The target is a bacterial stress-response A/B barrel domain-containing protein.

Target sequence: MLETGPVGKVRNACKRCKIGLEMLVHIVCWKYTPETTPAQREEHIARLRVLPNIIPNIVSFEVGADVLHLERSFDTGLVVKYPDRADLDLYTDHPEHQKVAALGKEIADKVVSVDFFV

Starting binder sequence: SEERRRIERLMRRLAALLRRARRSPVDMTKAVLQLQYEIRDLMREYGSDDLDKRFRPLTPRIKAYMARRRAIRAAAAGGSGGSSAARRAAAQ

In silico complex, binder last:
Amino acid sequence: MLETGPVGKVRNACKRCKIGLEMLVHIVCWKYTPETTPAQREEHIARLRVLPNIIPNIVSFEVGADVLHLERSFDTGLVVKYPDRADLDLYTDHPEHQKVAALGKEIADKVVSVDFFV
Amino acid sequence: SEERRRIERLMRRLAALLRRARRSPVDMTKAVLQLQYEIRDLMREYGSDDLDKRFRPLTPRIKAYMARRRAIRAAAAGGSGGSSAARRAAAQ
Repeated sequence: MLETGPVGKVRNACKRCKIGLEMLVHIVCWKYTPETTPAQREEHIARLRVLPNIIPNIVSFEVGADVLHLERSFDTGLVVKYPDRADLDLYTDHPEHQKVAALGKEIADKVVSVDFFV
Repeated sequence: SEERRRIERLMRRLAALLRRARRSPVDMTKAVLQLQYEIRDLMREYGSDDLDKRFRPLTPRIKAYMARRRAIRAAAAGGSGGSSAARRAAAQ
């Protein structure tokens, strides 16, 4: 049976609106201080990687060290996906996240983020 | 198409998982989220208005399950702390 959707089988830009189930993408990048050691960087990433095992309602969680080392590059990047804003708030307010966030604040010169729905 | 049939099979699996999850003491949040994410990812490329309509009844069931698990976890953590604002840290 053929579908009655938009012309052909093209992807629908407003899929999340039609099914009422959005996904929130949370992206963070860190630029560490010159004083931050490789061991501290590794510890920071390792502690971030534990969070999806203890904080609920995370759809996907990826974190890692930059591999391109461009002039515009940051040092560590994180991409997390949540079902909605309430789940991001749960993550943000979680005591274990706050401990890791405190470490990140101590060892990074710059932290940038963007949050958007898909 | 083959992709459409895959989406339909995954929707049936999600519906069954949600029925089992509501009756189970085991926290199945991760399984529910992973399955709905896979379906949504496929629907971004191969979806249609018909598939959207068929998925829509699952949305409130997913949201209800997630809300219930959040409440259970909050109660187990002894979330009797004040509702007065904890310092809002930037999400990292």

All structures and outcomes here are computed predictions that have not been tested by experiment.

Q: What happens with R56V, which swaps a long, charged side chain in the binder's helix 3 for a short, hydrophobic one? The starting binder has no reliable placement on the target, so R56 has no assignable contacts.

A: The predicted effect is neutral. This candidate's placement is also uncertain, and the starting binder remains the current lead.

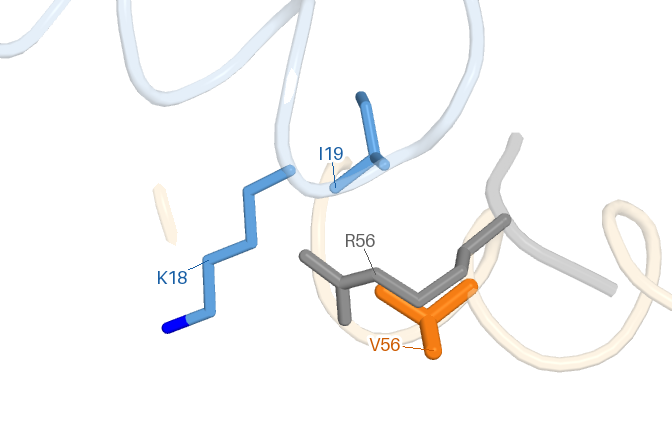
R56V is shown near target K18 and I19, with the old side chain gray, the new one orange and target residues blue. These views use one predicted model apiece and draw its polar contacts as dashes; the text counts only contacts that most of the models share.

Q: The binder's last residue, Q92, sits in a loop with no established partner. What does Q92I do?

A: The prediction hardly moves. A hydrophobic end to the chain brings no definite binding site.

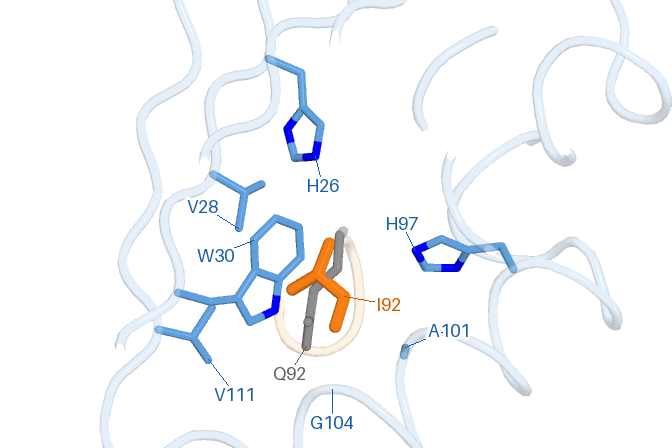
Q92I is shown with target residues including H26, V28 and W30.

Q: R87, in the same loop, also lacks a known contact. How does R87M fare?

A: This mutation comes out neutral. Methionine keeps a long, flexible side chain without the charge, but the binder's position stays unresolved.

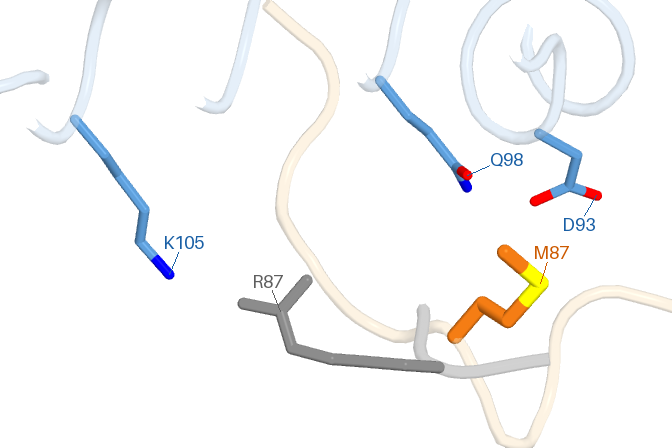
R87M appears alongside target D93, Q98 and K105.

Q: What about R40P+A91G, which changes helix 2 and the terminal loop at positions with no defined contacts?

A: The predicted effect is negative, and no dependable interface emerges. Proline may disrupt the helix because it cannot donate a backbone hydrogen bond, though the two mutations cannot be judged separately.

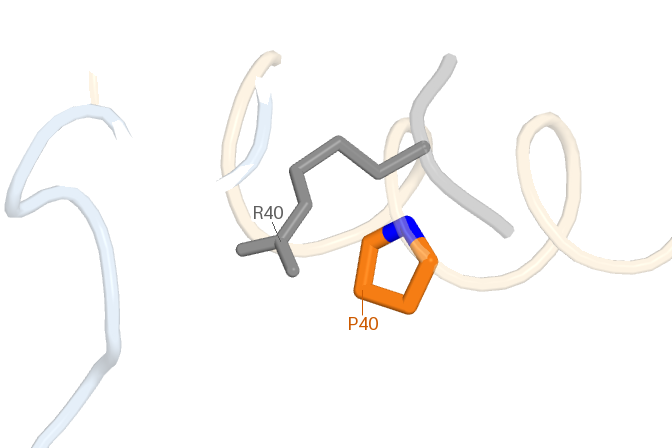
R40P is shown with the old binder laid onto the new pose and no target residue close enough to draw.

Q: R40Y+S48H puts rings into helix 2 and the following loop, where neither original residue has a clear partner. What follows?

A: The pair has a negative predicted effect, with no trustworthy contacts to explain it. Both candidates lacking R40 fall behind, which suggests the arginine is useful, but each carries a second mutation.

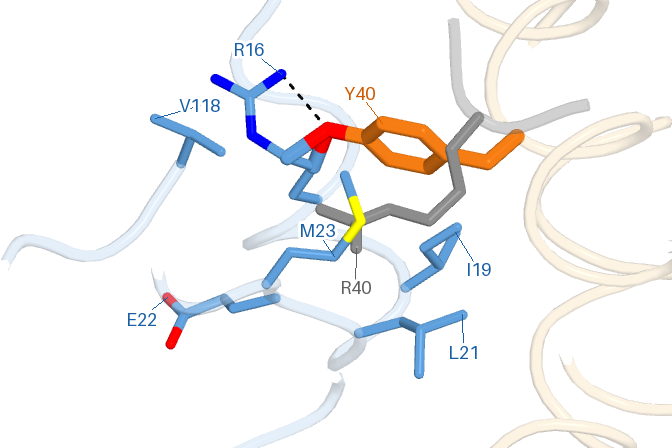
R40Y is drawn with target residues including L21, E22 and V118.

Q: What does R44W do in helix 2, where the arginine's contacts are undetermined?

A: It makes little predicted difference. Tryptophan offers a broad surface for packing, yet the binder still finds no settled position.

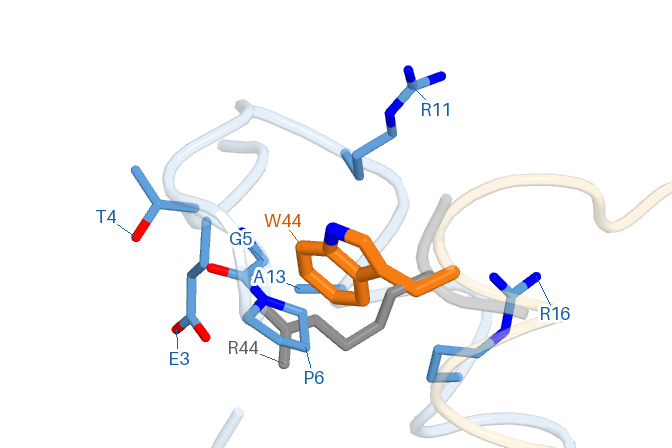
R44W appears with target residues including R11, A13 and R16.

Q: In helix 3, R70 has no assigned partner. How does R70F compare with the current lead?

A: The two are predicted to be about level. Trading charge for an aromatic ring leaves the docking uncertain.

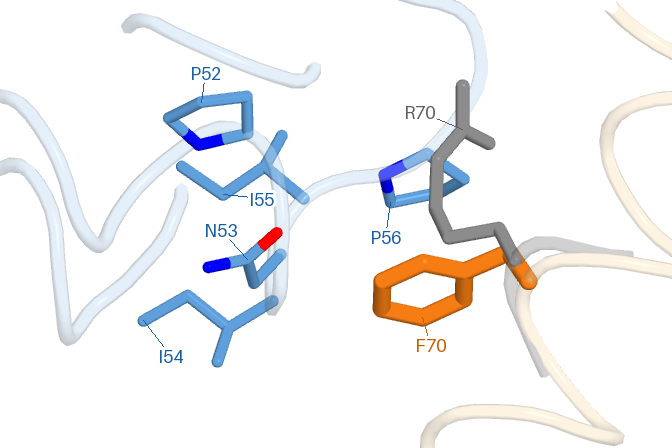
R70F is shown near target P52 through P56, with the old binder laid onto the new pose.

Q: D49 begins helix 3, its target contacts unknown. What comes of D49P?

A: The predicted effect is negligible, and the interface stays undefined. Proline is often tolerated at the start of a helix, which may explain why it costs nothing apparent.

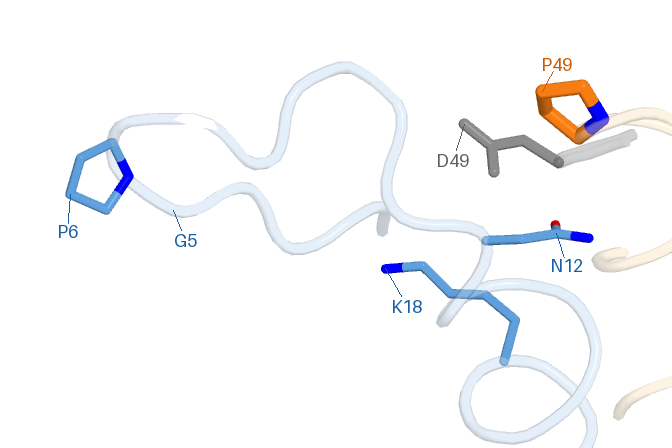
D49P is drawn beside target G5, P6, N12 and K18.

Q: L33K puts a charge in place of a helix 2 leucine with no established contacts. Which way does it go?

A: Here the predicted effect is negative. The position may need a hydrophobic side chain, but there is no reliable complex to show why.

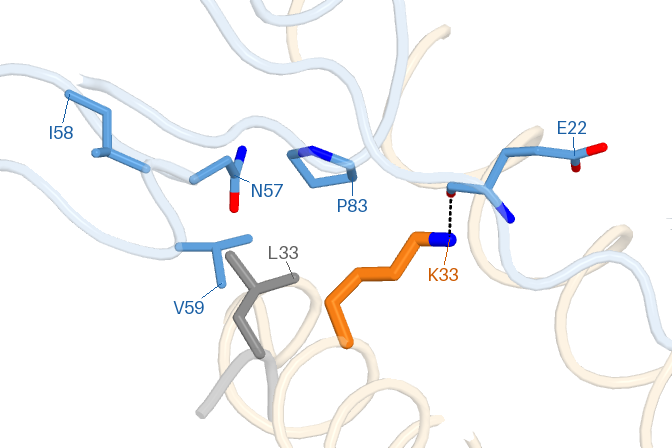
L33K is shown with target residues including N57, V59 and P83.

Q: And L51H, which makes an early helix 3 position, also without a known partner, more polar?

A: The prediction is essentially unchanged, with placement still in doubt. None of the mutations so far is carried forward.

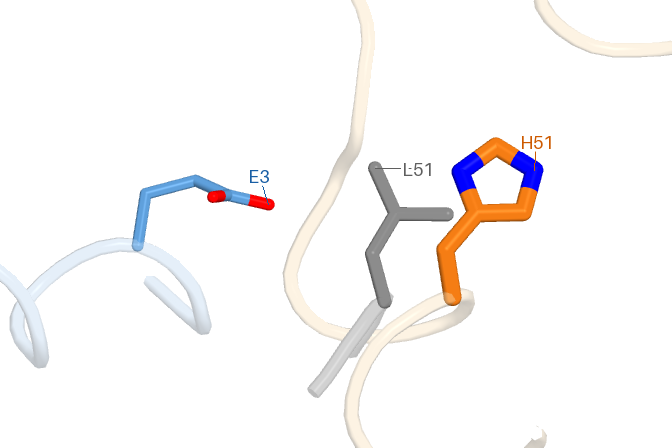
L51H appears near target E3.

Q: Q36G removes a side chain from the middle of helix 2, where glutamine has no assignable contacts. What is the result?

A: The predicted effect is positive and large. The binder now takes a defined position, with G36 just grazing target L21. Glycine usually destabilizes helices and adds almost no contact, so the likely benefit is room: glutamine may keep the helix from approaching L21. This candidate becomes the current lead.

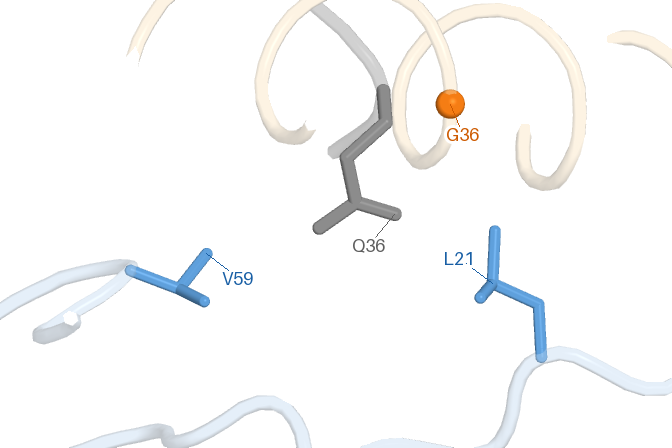
Q36G is shown with target L21 and V59.

Q: In the current lead, M43 of helix 2 rests against target I19. What does M43L change?

A: Overall, the predicted effect is neutral. Leucine still packs against I19, and its backbone forms a hydrogen bond with target R11. Either hydrophobic side chain seems able to cover I19, and the current lead keeps methionine.

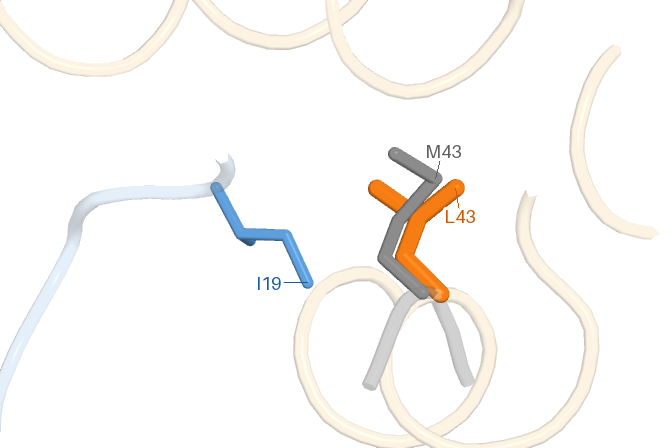
M43L is drawn next to target I19.

Q: D52 in helix 3 only brushes target I19. What happens with D52I?

A: This mutation has a positive predicted effect. I52 packs against target K15, K18 and I19. Elsewhere, the backbone of binder G47 gains a hydrogen bond to target K15, and binder M66 meets target P83. An aspartate might seem the natural neighbour for lysines, but it forms no salt bridge with them here. Isoleucine probably suits the nonpolar surface made by I19 and the lysines' hydrocarbon stems. D52I joins Q36G in the current lead.

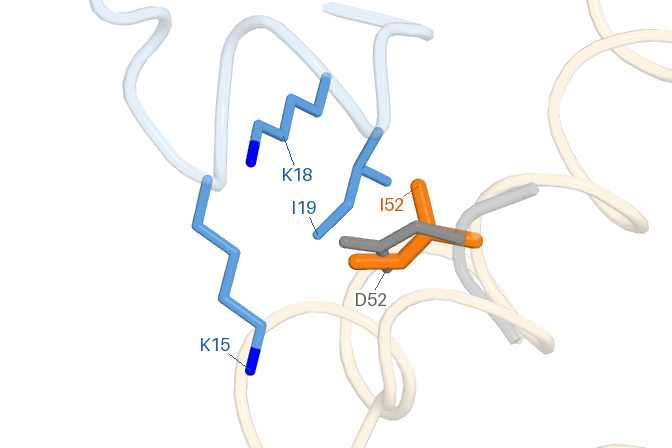
D52I is shown with target K15, K18 and I19.

Q: Y46 in helix 2 makes no consistent target contact, while K63 in helix 3 forms a salt bridge with target D84 and a hydrogen bond to the backbone of target P83. How does Y46F+K63F fare?

A: Together they have a negative predicted effect. F46 still has no regular partner. F63 lies against target L21, P83 and D84, but the lysine's polar bonds are gone, as is the hydrogen bond from binder R73 to target N57. Covering an acidic residue with a ring is plausibly a poor exchange for pairing its charge, although Y46F may also contribute. Neither mutation is kept.

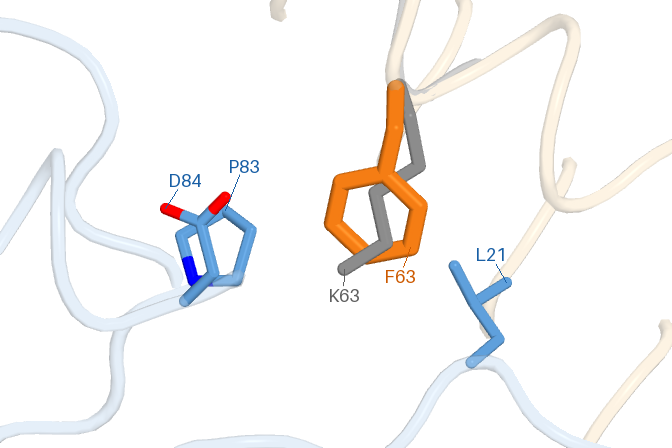
K63F appears with target L21, P83 and D84.

Q: Along helix 3, T59 touches target L21, and R73 packs against target P56 while hydrogen bonding to N57. What does T59V+R73M do?

A: The predicted effect is positive. V59 keeps the L21 contact, and M73 stays on P56 without the bond to N57. The backbones of binder M43 and M66 gain hydrogen bonds to target K15 and N57, respectively, and binder R70 now packs against target D87. Valine replaces threonine's hydroxyl with a methyl group, which may better suit a leucine neighbour, and uncharged methionine may likewise suit proline. Their contributions cannot be separated, and both enter the current lead.

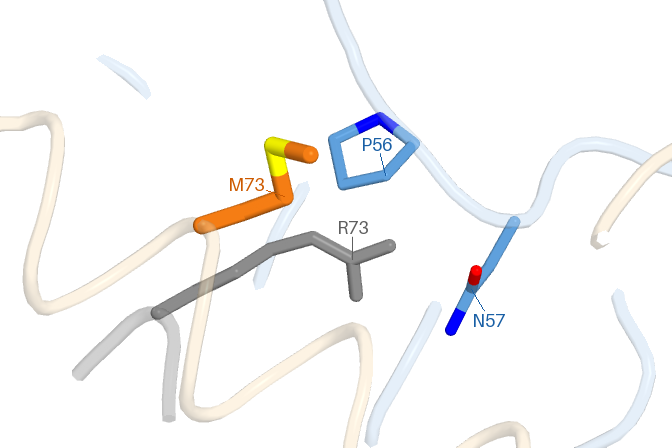
R73M is drawn with target P56 and N57.

Q: Binder R44 in helix 2 hydrogen bonds through its backbone to target K15 and packs against I19 and the like-charged R16. Binder R70 in helix 3 lies against target A86, D87 and L90, forming a salt bridge with D87. What about R44K+R70F?

A: For this candidate the predicted effect is negative. K44 retains K15 and I19 but leaves R16, while F70 touches only L90. Binder Y37 and F55 gain packing, but binder I62 loses target L21, and binder M66 loses its bond to target N57. Losing the D87 salt bridge is a plausible cause, though K44 may share the blame. R70F alone is neutral in the starting binder, perhaps because there is no settled interface to disturb. The current lead stands.

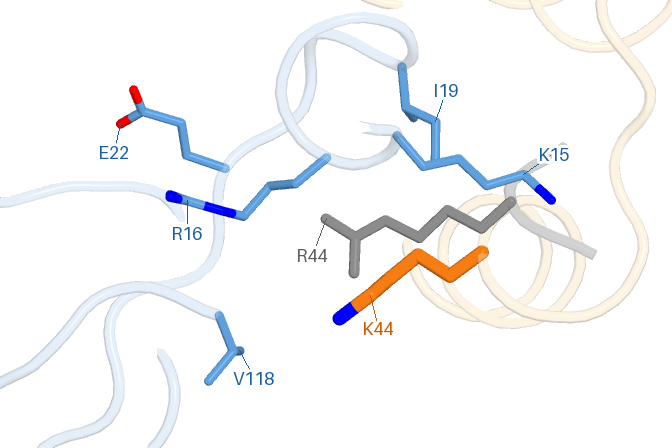
R44K is shown with target residues including K15, R16 and I19.

The best candidate overall is Q36G+D52I+T59V+R73M, which ranks far above the starting binder and has a confidently predicted interface.

Its sequence is: SEERRRIERLMRRLAALLRRARRSPVDMTKAVLQLGYEIRDLMREYGSDDLIKRFRPLVPRIKAYMARRRAIMAAAAGGSGGSSAARRAAAQ

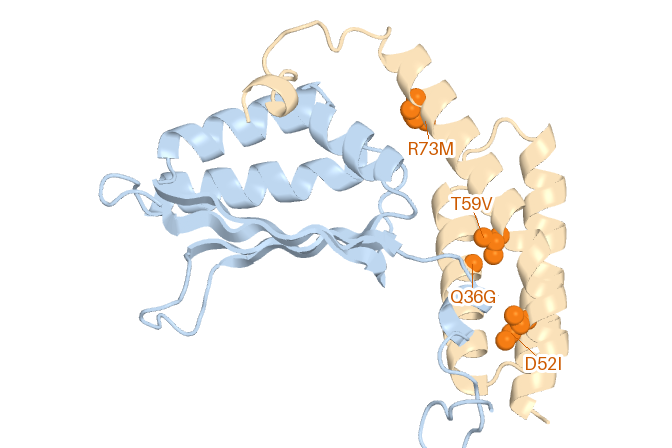
The whole final complex is shown with the target pale blue, the binder pale orange and side chains that differ from the start as orange spheres.

For this target, the predictions favor two helices that cover target I19 and L21 with nonpolar side chains. Binder M43, I52 and F55 gather around I19, with leucine serving about as well at 43. Binder Y37, V59 and I62 surround L21, while glycine at 36 appears to leave room for a close approach. Farther along, binder L33 rests on target N57 and P83, and binder M73 on target P56.

Around that core, the predictions favor long, basic side chains. Binder R40 hydrogen bonds to the target backbone at L21 and V118, and binder R56 does so at K18. Binder K63, R70 and R88 pair with target D84, D87 and D93, respectively, while the binder's backbone bonds to target K15 and N57.

The predictions argue against glutamine at binder position 36, aspartate at 52 and lysine at 33. Less firmly, since the evidence comes from paired mutations, they also discourage proline or tyrosine at 40, and phenylalanine in place of the salt-bridging residues at 63 and 70.